Q: What is the target, and where does the binder sit on it?

A: The target is tRNA-specific adenosine deaminase, an enzyme that converts adenosine to inosine in tRNA. The binder, a 91-residue minibinder, lies across a target helix and several neighbouring loops. All structures and binding outcomes described here come from a predictive model, not from measurement.

Q: The target sequence is: MAERTHFMELALVEARSAGERDEVPIGAVLVLDGRVIARSGNRTRELNDVTAHAEIAVIRMACEALGQERLPGADLYVTLEPCTMCAAAISFARIRRLYYGAQDPKGGAVESGVRFFSQPTCHHAPDVYSGLAESESAEILRQFFREKRLDD

The starting binder is: GLSAKEKVERAKELKAEAAKRYGLIDEDGEYVEGEPLDDYESKYATAMWLEISDFINKVEENGYLESEEADEMFEEAVEMYESMQKHIDNR

Co-folded model of the target and the binder:
Amino acid sequence: MAERTHFMELALVEARSAGERDEVPIGAVLVLDGRVIARSGNRTRELNDVTAHAEIAVIRMACEALGQERLPGADLYVTLEPCTMCAAAISFARIRRLYYGAQDPKGGAVESGVRFFSQPTCHHAPDVYSGLAESESAEILRQFFREKRLDD
Amino acid sequence: GLSAKEKVERAKELKAEAAKRYGLIDEDGEYVEGEPLDDYESKYATAMWLEISDFINKVEENGYLESEEADEMFEEAVEMYESMQKHIDNR
Repeated sequence: MAERTHFMELALVEARSAGERDEVPIGAVLVLDGRVIARSGNRTRELNDVTAHAEIAVIRMACEALGQERLPGADLYVTLEPCTMCAAAISFARIRRLYYGAQDPKGGAVESGVRFFSQPTCHHAPDVYSGLAESESAEILRQFFREKRLDD
Repeated sequence: GLSAKEKVERAKELKAEAAKRYGLIDEDGEYVEGEPLDDYESKYATAMWLEISDFINKVEENGYLESEEADEMFEEAVEMYESMQKHIDNR
């Protein structure tokens, strides 16, 4: 059964929507008890907030919706490997499972870079599943940047 | 112009130069410190890396056959690389 494929497809929808809004096209979906609690894309340009990655947005939305500061038992689906900031937030939120699509060899911090969940300062590590819809996730990112210039 | 094999060799050179300049884990798993990048620049670098890698893989898996699609992929990879270099040189 492809419940996780379905949730990653929703994250891909959020990624494409973010790209249409001229945001870096990364999307995330947060699931608790088999239900989508929050979904969002990257919002750093919209909010003028460098911390407003898709992962942070859905964690904040879910915590607000549930009236909780932690999300034990929740699963997070994101189209690109989380960076160090988001990995720490995922840990603090007590996320049960992390599914991600494309690798981020430069900014990623899960199986790339610092591998945050293996560090002594990481007190909670989710189970990690990479490569879900990897090619689709990577292609969205590549297409966005082919069409853009590094301005400014 | 360049043959498919020569394009792959050039793409591998660009990939190695990018890893050295922007910092990535090398083939031996060792972290390589590079130029600092902000969040947007980092995502561009990742997309560039993926583009270069996809071109290399496609042409190698296809036995170095010439094709218009491969030529277009190469041109896109080079353009992204050069745009990044120019941006970083001028910031």

Each round alters the reference, meaning the best design so far. What does Glu51Ala, in the binder's second helix, do?

A: Computed binding goes down. Glu51 forms salt bridges with target Arg142 and Arg146, whereas alanine only rests against Arg142. Binder Glu76 picks up a bridge to Arg142, but other contacts disappear, including binder Glu79's bridge to target Arg149. An acid seems to suit this arginine-rich patch, and Glu51 stays.

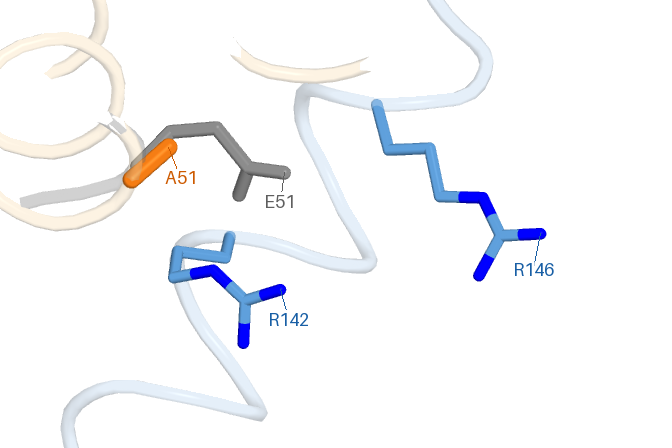
Glu51Ala near target Arg142 and Arg146, with the old side chain gray, the new one orange and target residues blue. Dashes in these pictures mark polar contacts in a single prediction; the text follows the consensus of the predictions, so the two can differ.

Q: What about Tyr40Trp, in the same helix?

A: Predicted binding is about the same. Tyrosine lies against target Val24, Phe145 and Leu150. The larger tryptophan gives up Leu150 and reaches target Arg45, Phe144 and Lys148. Touching more residues brings no clear benefit here, so tyrosine remains.

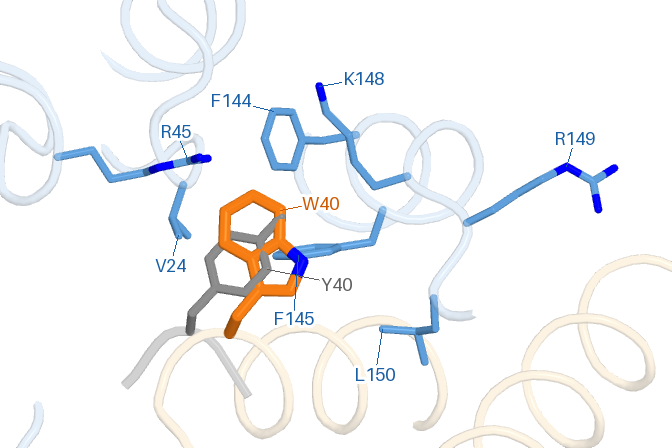
Tyr40Trp with target residues including Val24, Phe144, Phe145 and Leu150.

Q: And Asp54Glu, farther along that helix?

A: This substitution is expected to enhance affinity, and it enters the reference. Aspartate forms a salt bridge with target Arg142; glutamate, one carbon longer, stays against that arginine without the bridge. Binder Met80 now meets target Arg146, while binder Glu79 loses its bridge to target Arg149. These contacts do not readily explain the gain.

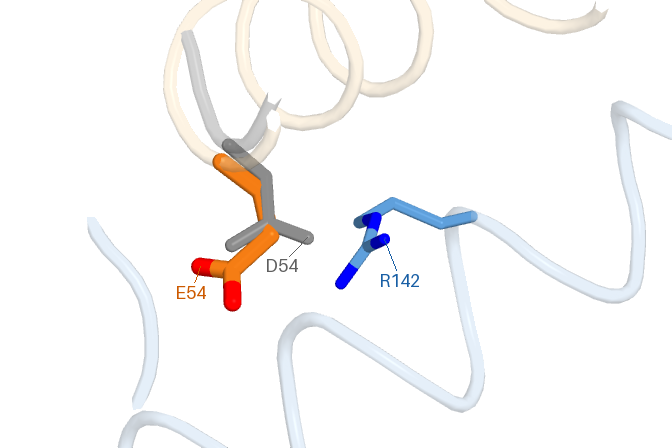
Asp54Glu beside target Arg142.

Q: How does Ser42Gln, also in the second helix, fare?

A: It is expected to reduce affinity, so serine stays. Serine only grazes target Lys106 and Gly107. Glutamine makes fuller contact with Lys106, but binder Leu50 loses target Ala138. The longer side chain may disturb how the helix sits.

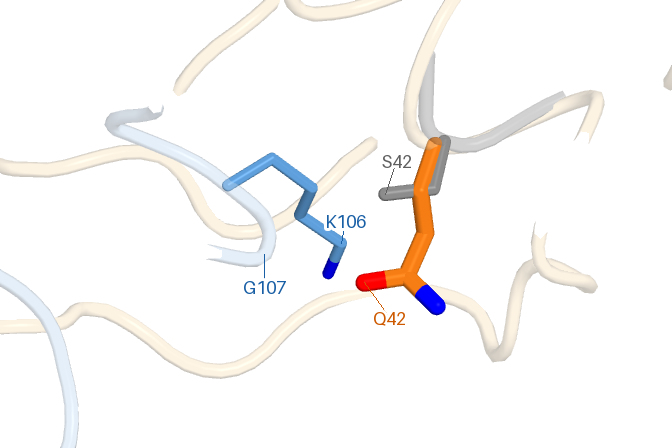
Ser42Gln beside target Lys106 and Gly107.

Q: What happens next door with Lys43Gln?

A: Computed binding goes down, and lysine is kept. Its long side chain touches target Val24, Ile26, Leu80 and Phe145, and its charged tip pairs with target Asp104. Glutamine retains only Val24 and Phe145, and binder Asp39 loses its hydrogen bond to target His53. Poorer filling of this hydrophobic pocket or the missing charge could be responsible; this round cannot separate them.

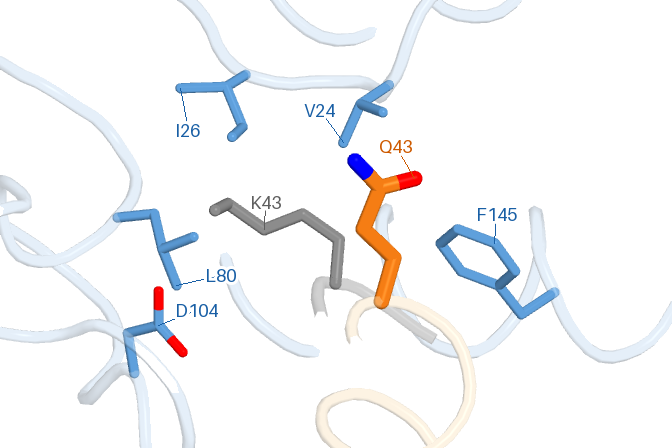
Lys43Gln among target Val24, Ile26, Leu80, Asp104 and Phe145.

Q: What does Asp28Glu do, in the loop between the binder's first two helices?

A: Computed binding holds level. Aspartate has no lasting contact with the target, and glutamate merely brushes target Arg115. Elsewhere, binder Ser83 gains hydrogen bonds to the backbone of target Leu150 and Asp151, without evident benefit. The reference is unchanged.

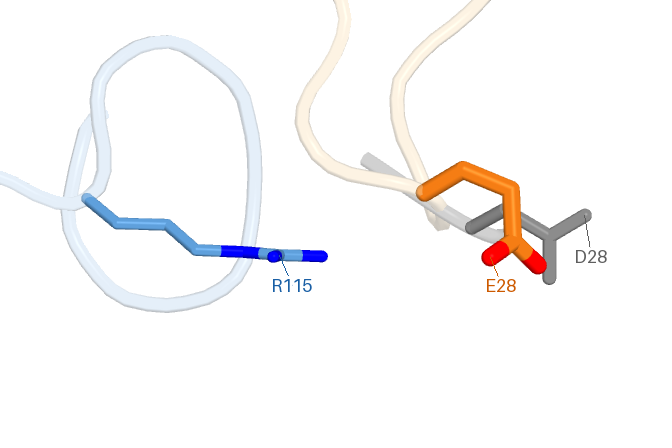
Asp28Glu near target Arg115.

Q: And Gly29Asp, in that loop?

A: Expected affinity hardly moves, and glycine remains. Glycine sits at the edge of contact with target Arg115. Although aspartate could in principle pair with an arginine, it finds no stable partner.

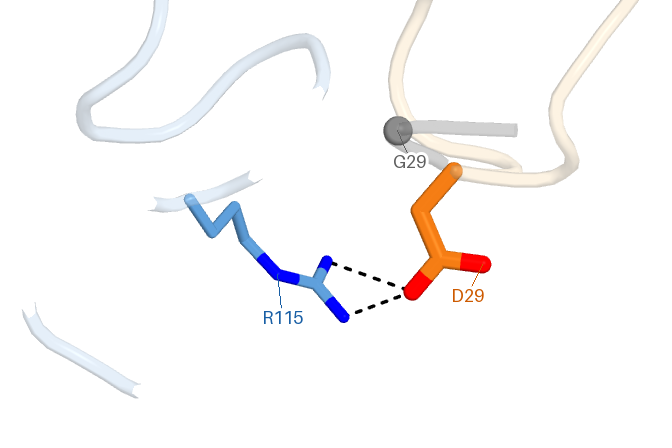
Gly29Asp near target Arg115.

Q: What comes of Asp39Asn, near the start of the second helix?

A: Computed binding goes down, so Asp39 stays. Aspartate hydrogen-bonds to target His53, which the similarly sized but neutral asparagine scarcely reaches. Binder Glu51 and Met80 also lose packing against target Arg146, so the cost may extend beyond the local bond.

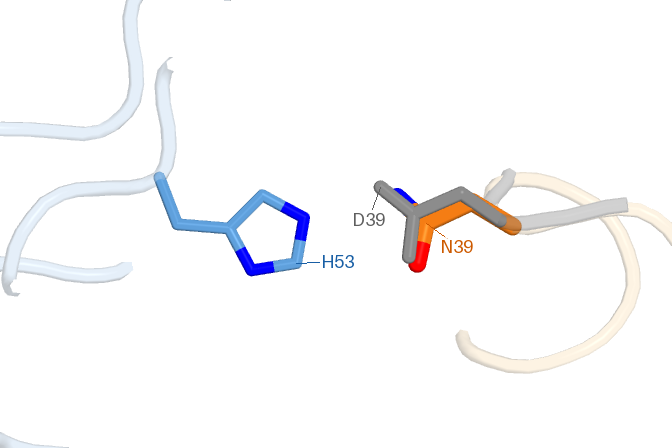
Asp39Asn beside target His53.

Q: How about Thr46Asn, in the middle of that helix?

A: It is expected to reduce affinity sharply, and threonine is retained. Threonine nestles against target Asp104 and hydrogen-bonds to it. Asparagine bonds instead to the backbone of target Gln103, and binder Trp49 loses contact with target Pro105. The short, branched side chain and its hydroxyl probably fit this target loop in a way the amide cannot.

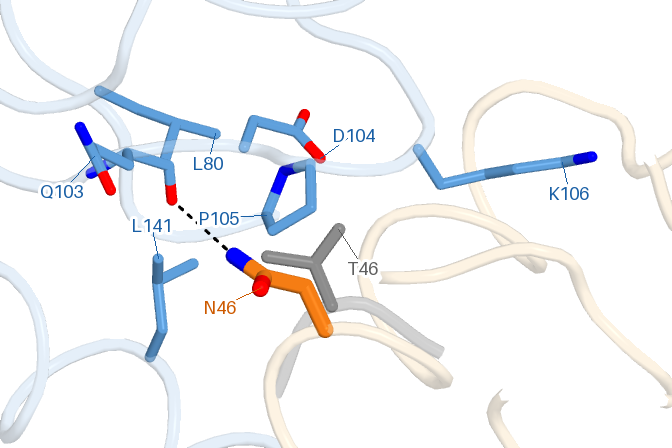
Thr46Asn with target residues including Gln103, Asp104 and Pro105.

Q: Back at binder position 43, what does Lys43Tyr do?

A: Computed binding goes up, and Tyr43 joins Glu54 in the reference. Tyrosine keeps the contacts with target Val24, Ile26, Leu80 and Phe145, though the salt bridge to Asp104 goes, as does binder Asp39's bond to target His53. Glutamine loses those polar contacts too, and both substitutions add a backbone hydrogen bond between binder Gly29 and target Gly113. The likely distinction is that the aromatic ring fills the hydrophobic pocket, reaching Ile26 and Leu80 where glutamine does not.

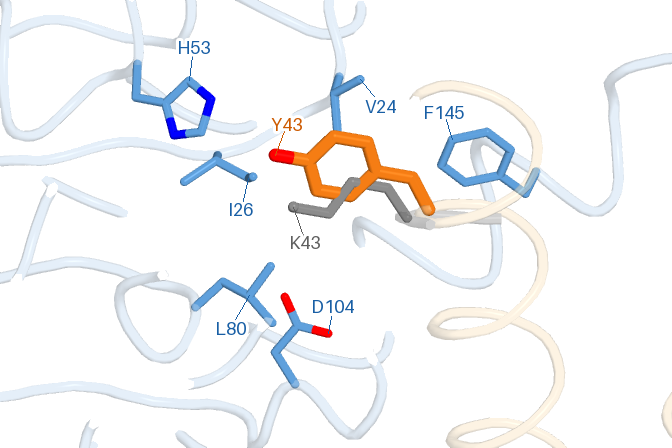
Lys43Tyr among target Val24, Ile26, His53, Leu80, Asp104 and Phe145.

Q: What follows from Ile25Pro, in the binder loop after the first helix?

A: The substitution is expected to enhance affinity and is carried forward. Isoleucine touches target Gln103 and Pro105 and makes a backbone hydrogen bond with Pro105. Proline, which lacks a backbone NH, keeps only the packing against Pro105. Binder Gly29 loses its bond to target Gly113, but binder Tyr31 now hydrogen-bonds to the backbone of target Pro105 and Gly113. Proline's rigidity may favor a loop shape that brings Tyr31 into place.

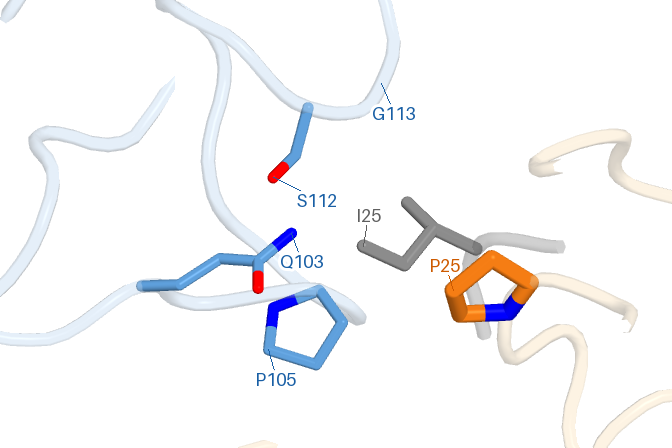
Ile25Pro near target Gln103, Pro105, Ser112 and Gly113.

Q: And Trp49Leu, in the second helix?

A: Computed binding goes down, so tryptophan stays. Both side chains touch target Pro105, but with leucine, binder Leu24, Pro25 and Tyr31 lose packing or hydrogen bonding to that proline. The large ring may help hold the binder loop against the target.

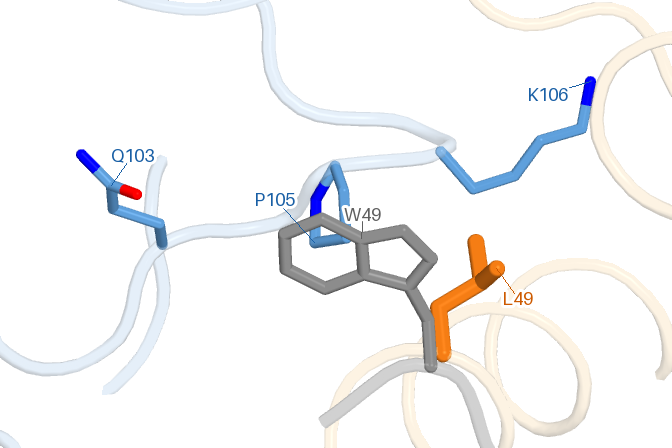
Trp49Leu near target Gln103, Pro105 and Lys106.

Q: What does Asp39Glu do in that helix?

A: Predicted affinity is essentially unchanged, and aspartate remains. In the current reference, Asp39 has no persistent target contact. The longer glutamate restores the hydrogen bond to target His53, which suggests that this bond is worth little in the present design.

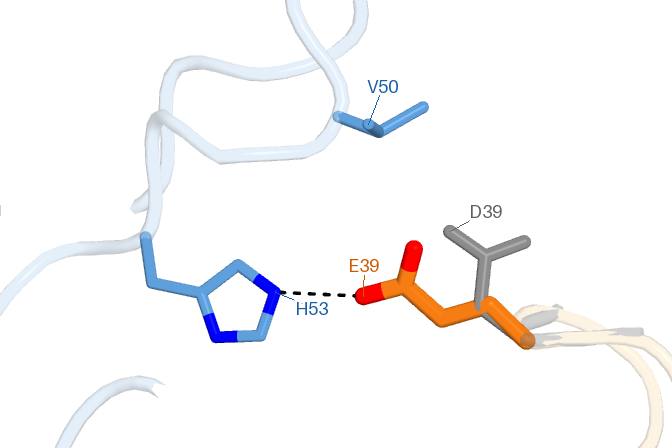
Asp39Glu near target Val50 and His53.

Q: How does the binder respond to Trp49Tyr?

A: Computed binding stays about level, and Trp49 is kept. Tyrosine also lies against target Pro105, and the surrounding contacts survive. Taken with the leucine round, this points to a preference for an aromatic ring, whose flat face suits a proline.

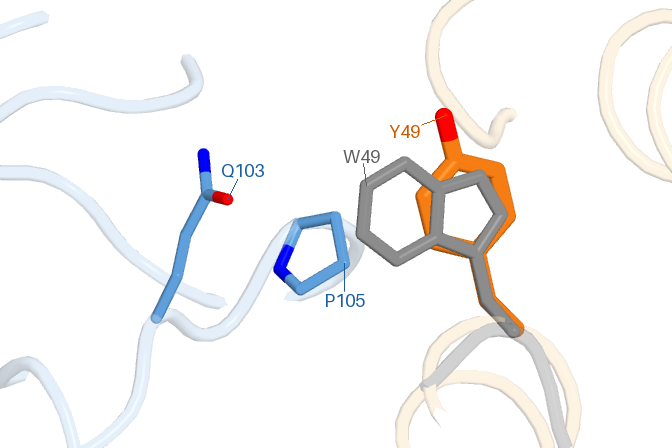
Trp49Tyr near target Gln103 and Pro105.

Q: What about Glu17Lys, in the binder's first helix?

A: There is no appreciable change in computed binding, and the reference stands. Neither side chain engages the target, which probably explains why reversing the charge matters so little.

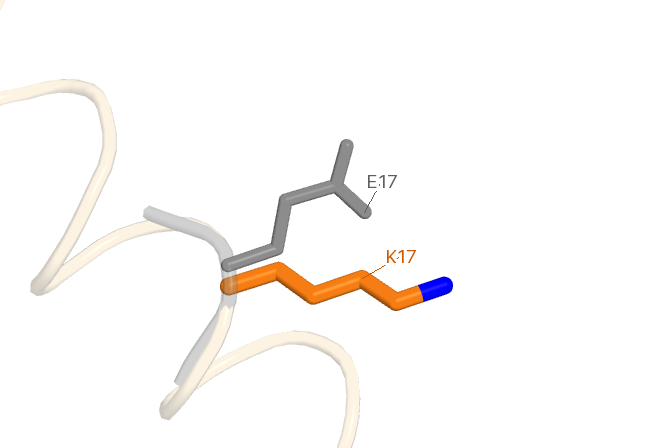
Glu17Lys, with no target residue close enough to be drawn.

Q: Which design is best overall?

A: The one carrying Asp54Glu, Lys43Tyr and Ile25Pro. Its computed binding is far above that of the starting binder, and its interface is predicted with confidence.

Its sequence is: GLSAKEKVERAKELKAEAAKRYGLPDEDGEYVEGEPLDDYESYYATAMWLEISEFINKVEENGYLESEEADEMFEEAVEMYESMQKHIDNR

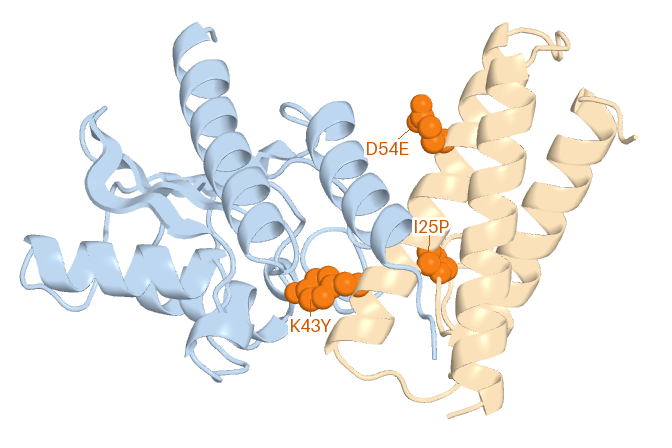
The whole final complex, with the target pale blue, the binder pale orange and the side chains that differ from the start as orange spheres.

Q: What does this target want from a binder?

A: The predictions favor an interface built on the binder's second helix. Position 43 does best with tyrosine against target Val24, Ile26, Leu80 and Phe145, while binder Tyr40, Tyr44 and Ala47 also cover Phe145. Position 46 favors threonine, bonded to target Asp104. Around target Pro105, the preference is for an aromatic ring at binder position 49 and proline at 25, with Tyr31 bonding to the target backbone. Facing the target's arginines, glutamate is favored at binder positions 51 and 54, and either acid serves at 39, near target His53.

The predictions disfavor asparagine at binder position 46 most strongly, and also asparagine at 39, glutamine at 42 or 43, leucine at 49 and alanine at 51. The peripheral substitutions at 17, 28 and 29 offer little. An added contact alone is a poor guide to predicted affinity, so each side chain is best judged together with what happens to the interface around it.